# Nanobody variants against the toxin RelE

The target was the addiction module toxin RelE from *Paenibacillus*.

Target sequence: MFKVIVYEDDQGYSPFEKFYNELDEKARTDKSARGLIKKLNYCIGILSEGGTRAGEKFTKHIQGKLWELRPDDHRVFFFLWNGNHIVLLHSFRKETKKTPKAEIEKAQRELEDWVSRHGH

Starting nanobody, numbered sequentially along the chain: QVQLVESGGGLVQAGGSLRLSCAASGSWLIIIIMGWYRQAPGKQRELVAAIRPSGSTDYADSVKGRFTISRGNAKNTVYLQMNSLSVEDTAVYYCAARDLSSGNYGLDEDSFGYWGQGTQVTVSS

Folding the sequences together gives this model.
């Protein structure tokens, strides 16, 4: 079982936490948001149990240490850290078949920032 | 190994107040939502109040305006201020927490993965 944590920049800001809290608030009144956050939690639970061994339905390798979690039409970048941790980076809504290069580059910068401040 | 420790329960006269507290220990899990449930004798356990890291709160209709959930200065500590208590508030009160690893969503009982042992609140007339 993996410990799931969230990326924070050097000022304590977490893009994933902001996304999650906004989605959670919206889900109180919006069926689409409620469906998404339920699926997101389910996928994170699967990820916590199996890590990157959860299978291609739930996860996809992107490059190097970078992976994506695949709840519905959203993607959440993550990487394995410190042996038994999963660090959630940020989320975006996928509108095309390929993950946009700009989102991958952002996630790579987030990963590198985390590692520079916390080690491998 | 997250532990939730409640305190502040006891016996109080109707119209009185109590303040419950709960602290979560364990440094390696992200606690996203903390809250309070209660169970009166012969009744189903029900949500009383919940608070998110952002400070956003939810209350049962039966306690709105009388109870206030808040976070303490200490990380992963919550309080339940209970005012204008009546005999219908008599119950065992449980602290509960949900993190990202649970795989569940919502404020339903089974969405919470961590529970305290409970503290008795008794309101006498």

All structures and changes in binding described here were computed predictions, not laboratory measurements.

## CDR2, CDR3 and the target's helices

The first mutant, D58W/Y105F, was predicted to be very harmful to binding. In the starting nanobody, D58 formed a salt bridge with target R28, while Y105 hydrogen-bonded to target D24 and lay against I37, K38 and N41. The mutations removed a charge and a hydroxyl, but the mutant could not be placed reliably, and neither could be blamed alone.

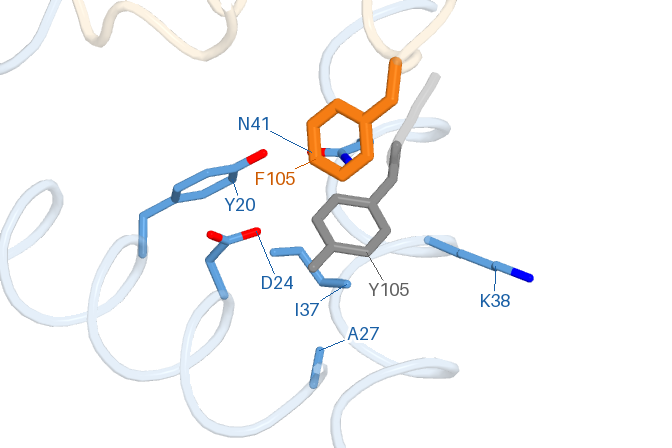
Y105F, with the old side chain in gray, the new one in orange and target residues, including D24, I37, K38 and N41, in blue. Here and below, any dashes link polar atoms that lie close in one sampled model; the text follows the consensus of the predictions, so the two can differ.

L29I/Y105F was expected to reduce affinity. Binder position 29 stayed marginal, while F105, unable to hydrogen-bond to target D24, settled against N41 and Y42. The binder's R52 and S56 also lost their bonds to target D24 and E25, suggesting a shifted fit.

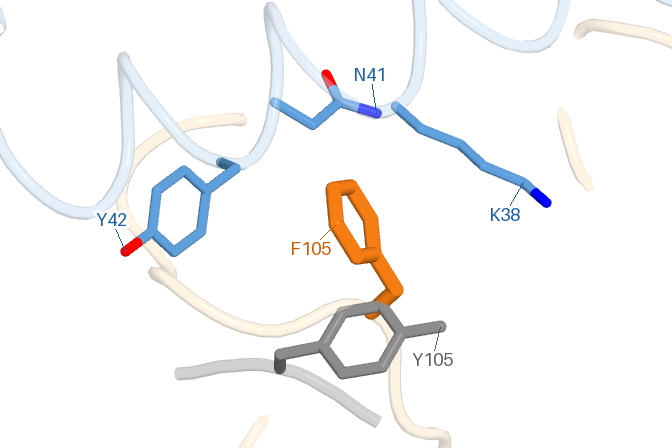
Y105F near target K38, N41 and Y42, with the old binder laid onto the new pose.

## Along the target's strand and the Y20 surface

I30T/N104G was predicted to strengthen binding and became the working design. Where I30 had only grazed the target's strand, T30 rested on V6 and hydrogen-bonded to its backbone. Binder position 104 stayed in faint contact with target N41, while S101 gained a hydrogen bond to the backbone of target V4. Better strand anchoring may have outweighed the loss of Y105's bond to target D24.

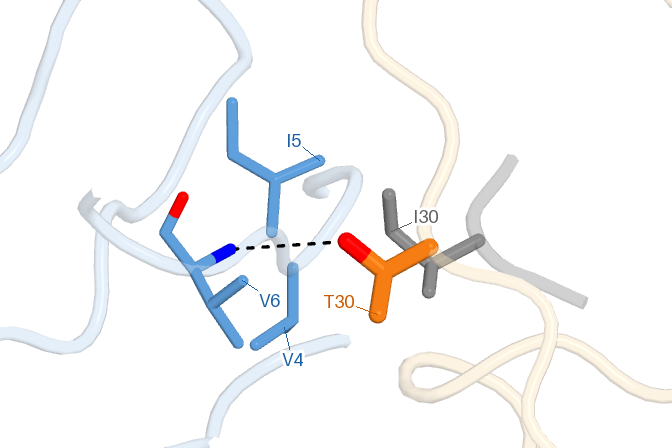
I30T beside target V4, I5 and V6.

P53R/L100I was expected to be a weaker binder than this working design. R53 traded proline's contacts with target Y20 and D24 for a salt bridge to E17, while I100 kept leucine's partners and added target F16. Hydrogen bonds from binder T30 to target V6 and binder S54 to target D24 disappeared, perhaps costing more than was gained.

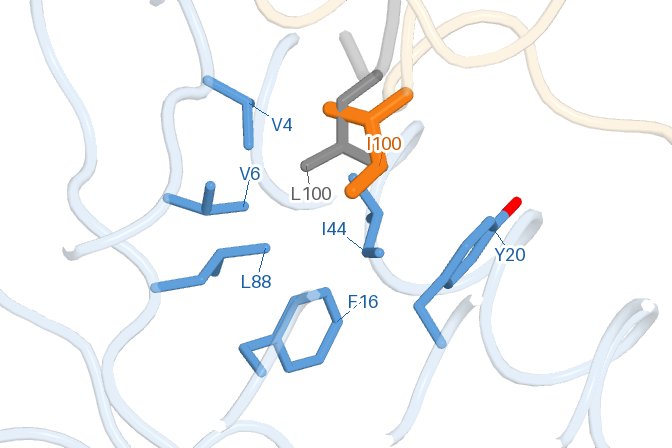
L100I among target V4, F16, Y20 and I44.

With L29F/T30S, predicted affinity fell sharply. F29 leaned on target K3, but S30 lost threonine's hold on target V6, hydrogen bond included. Serine keeps the hydroxyl, so threonine's methyl group may have helped position it, though the bulkier neighbor could also have displaced the loop.

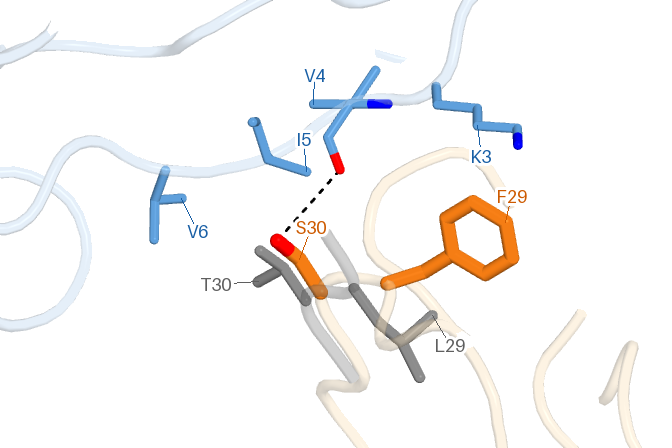
T30S and L29F along target K3, V4, I5 and V6.

## The CDR2 and CDR3 contacts

S101E/Y105F was predicted to weaken binding greatly. Local contacts explained little: E101 still bonded to the backbone of target V4, and F105 kept target I37 and K38 while adding R34. Elsewhere, however, T30 lost its bond to target V6, and P53 left target Y20 and D24.

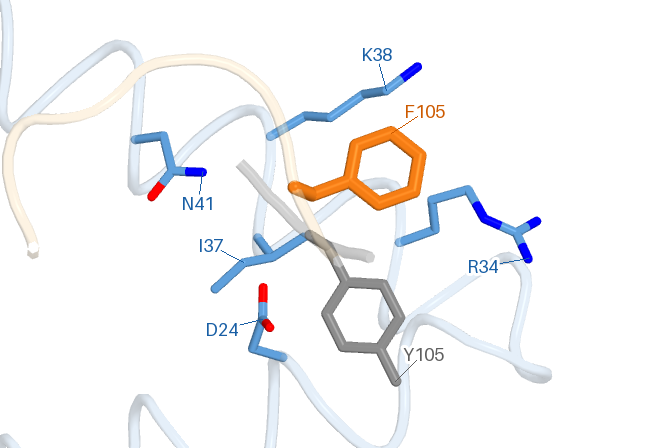
Y105F near target R34, I37 and K38, with the old binder laid onto the new pose.

T30L/P53R was predicted to be harmless but no improvement, and was not kept. L30 exchanged threonine's strand contacts for target F16, E17 and Y20, a largely aromatic patch suited to leucine. R53 made a salt bridge with target E17 and hydrogen bonds with N21 and D24. Losses, including the salt bridge from binder R52 to target D24, may have offset these gains.

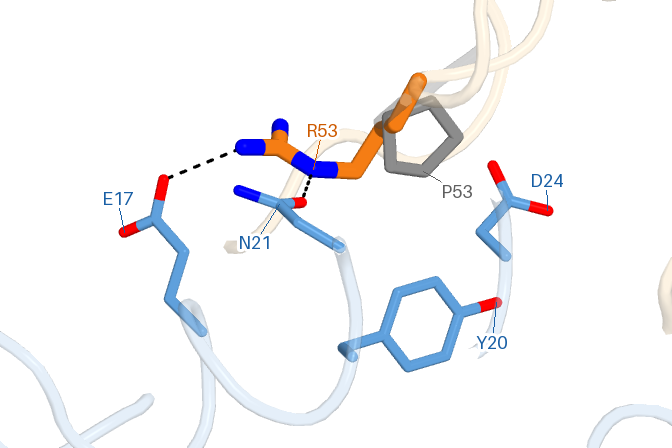
P53R with target E17, Y20, N21 and D24.

R52G/S102G was expected to be a far weaker binder. R52 had paired with target D24, whereas S102 had no consistent partner. No reliable binding arrangement emerged; besides removing a salt bridge, the two glycines may have made the loops too flexible.

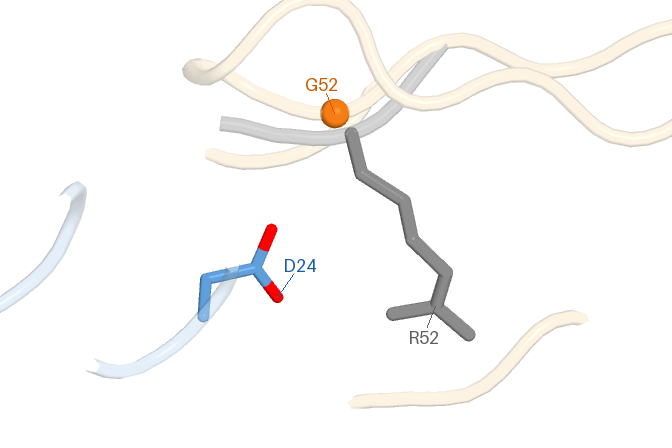
R52G near target D24, with the mutant laid onto the earlier design's pose.

For R52P/G103Q, the prediction was a large drop in affinity. Q103 reached target G45 and hydrogen-bonded to E49, where glycine had only skimmed the surface. P52, however, could not replace arginine's salt bridge to target D24, and its rigid ring may have distorted CDR2.

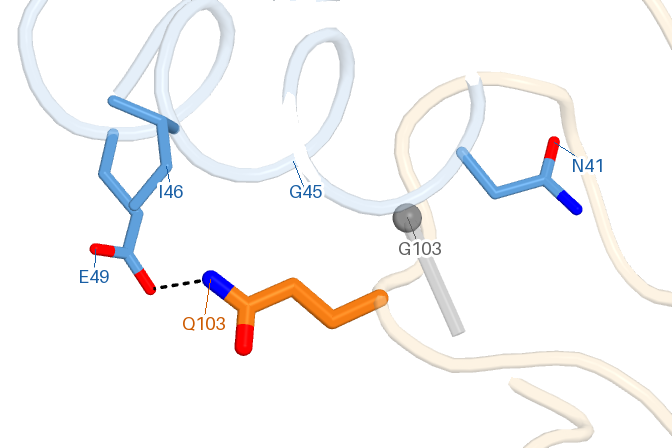
G103Q beside target N41, G45 and E49.

P53S/G103A was expected to leave affinity about unchanged, and the working design stood. S53 swapped proline's contacts with target Y20 and D24 for a hydrogen bond to N21, apparently an even trade. A103, like glycine, scarcely met the target.

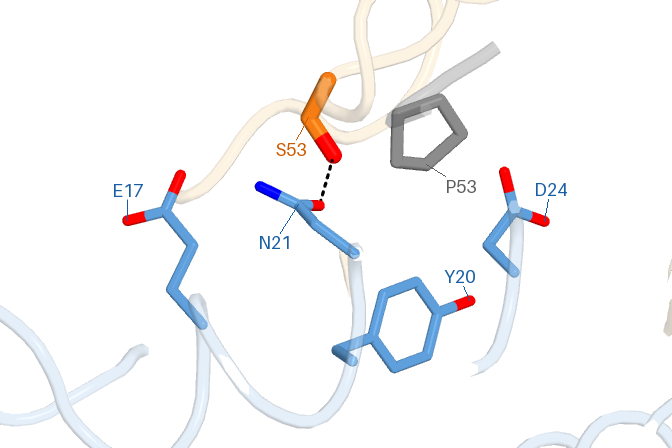
P53S with target Y20, N21 and D24.

## CDR1 and CDR3 around the strand

W28R/P53R was predicted to be harmful. The binder's W28 had nestled against target I5, W81, W114 and H118, whereas arginine only brushed I5 and W81. R53 again paired with target E17, but T30 lost its grip on target V6. A flexible, charged side chain was probably a poor substitute for tryptophan's broad ring.

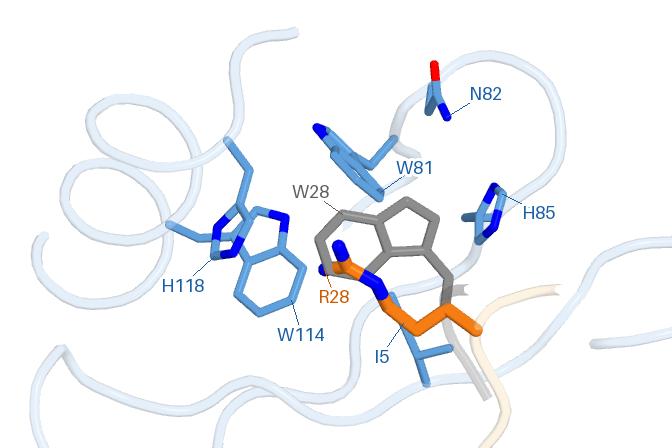
Binder W28R among target I5, W81, W114 and H118.

S101K/Y105R was expected to reduce affinity severely. S101 had bonded to the target's strand and Y105 had rested on target I37 and K38, but the mutant had no dependable modelled position. Added positive charge near target R34 and K38 might have been repelled.

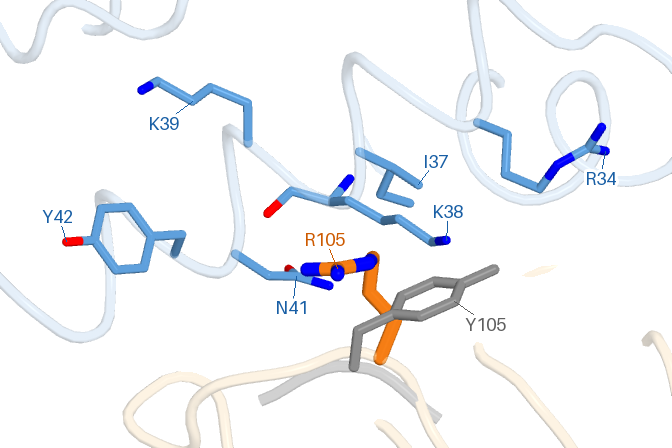
Y105R near target R34, I37 and K38, with the mutant laid onto the earlier design's pose.

T30L/L100I was expected to enhance affinity and became the working design. L30 gave up threonine's hydrogen bond but spanned target V6, F16, E17 and Y20, while I100 exchanged target V4 for F16 and kept Y20 and I44. Binder W28 gained a backbone-to-backbone hydrogen bond with target V6, and framework K75 a salt bridge with target E17. Fuller hydrophobic coverage, with the strand still anchored, plausibly outweighed the loss of R52's salt bridge.

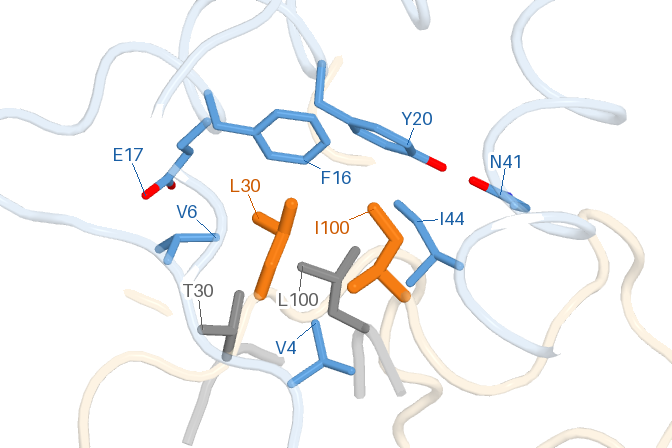
L100I and T30L against target V4, V6, F16, Y20 and I44.

W28R/S101T was predicted to weaken binding greatly against the new working design. Arginine retained target I5 and W114 but lost E8, W81, H118 and the backbone bond to V6. T101 kept target V4 and added S48, making the missing tryptophan the likelier cause, though it was not tested alone.

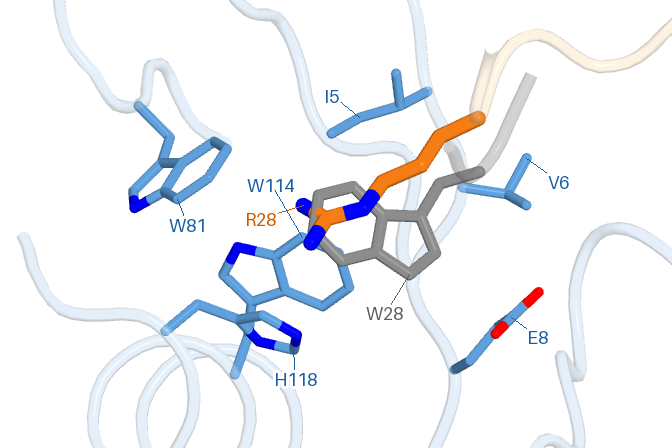
Binder W28R with target I5, V6, E8, W81, W114 and H118.

## CDR1 and the CDR2 edge

L29I/S56W was predicted to be helpful, and both mutations joined the working design. I29 left target K3 and only grazed V4 and I5, while W56 lay against target R28, as serine had. An indole ring can stack favorably on arginine, but the contacts alone did not explain the gain.

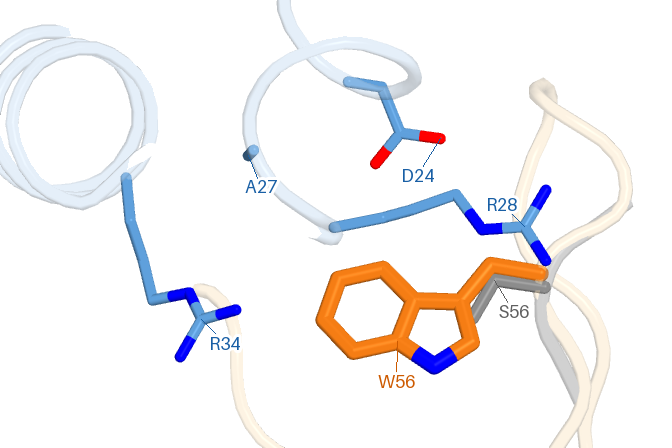
S56W near target D24, A27, R28 and R34.

W28R/I32V was expected to be a weaker binder. V32 preserved isoleucine's contact with target Y20. The binder's new arginine kept the backbone bond to target V6 yet lost E8, W81 and H118, suggesting that tryptophan's side chain mattered in its own right.

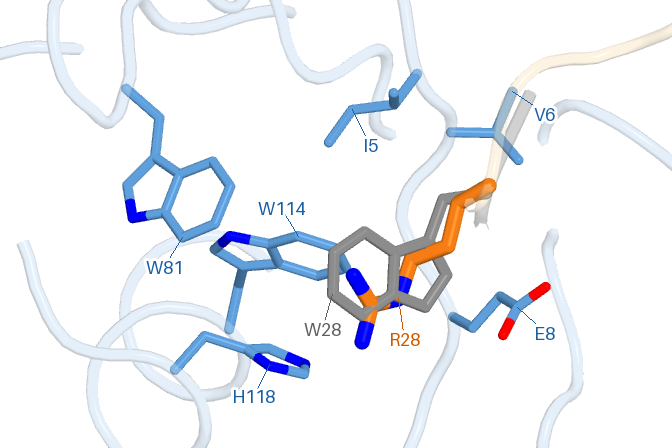
Binder W28R beside target I5, V6, W81 and W114.

## The whole interface

The best design carried L29I/I30L/S56W/L100I/N104G relative to the start. It was predicted to bind far more strongly, with a confidently modelled interface.

Final sequence: QVQLVESGGGLVQAGGSLRLSCAASGSWILIIIMGWYRQAPGKQRELVAAIRPSGWTDYADSVKGRFTISRGNAKNTVYLQMNSLSVEDTAVYYCAARDISSGGYGLDEDSFGYWGQGTQVTVSS

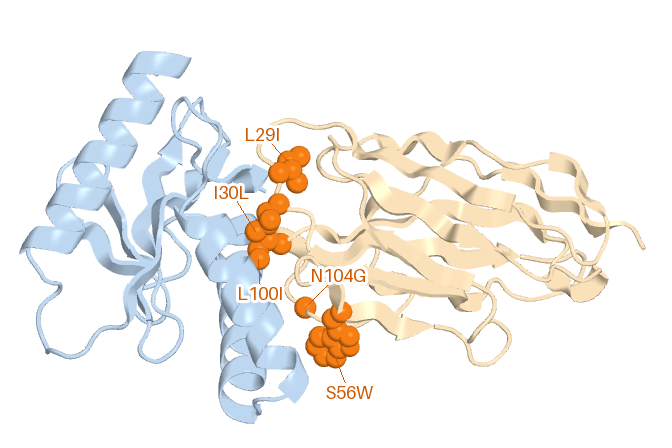
The final complex, with the target in pale blue, the binder in pale orange and side chains that differ from the start as orange spheres.

The predictions favored covering two hydrophobic patches on RelE. One took tryptophan at binder position 28, against target I5, W81, W114 and H118, with its backbone bonded to V6. The other, around target F16, Y20 and I44, took the binder's aliphatic L30, I32 and I100.

Around these, the favored design placed a small serine at 101 against target V4, tryptophan at 56 against target R28, and tyrosine at 105 against target I37 and K38. Binder S54 and Y105 hydrogen-bonded to target D24, the G104 backbone bonded to target N41, and the positive K75 paired with target E8 and E17.

Because mutations came in pairs, the cautions are inferences. The predictions disfavored every mutant with arginine at binder position 28, a replacement for Y105, a charge at 101, or glycine or proline at 52. A new salt bridge was no guarantee either: P53R always made one, yet no mutant carrying it improved predicted binding.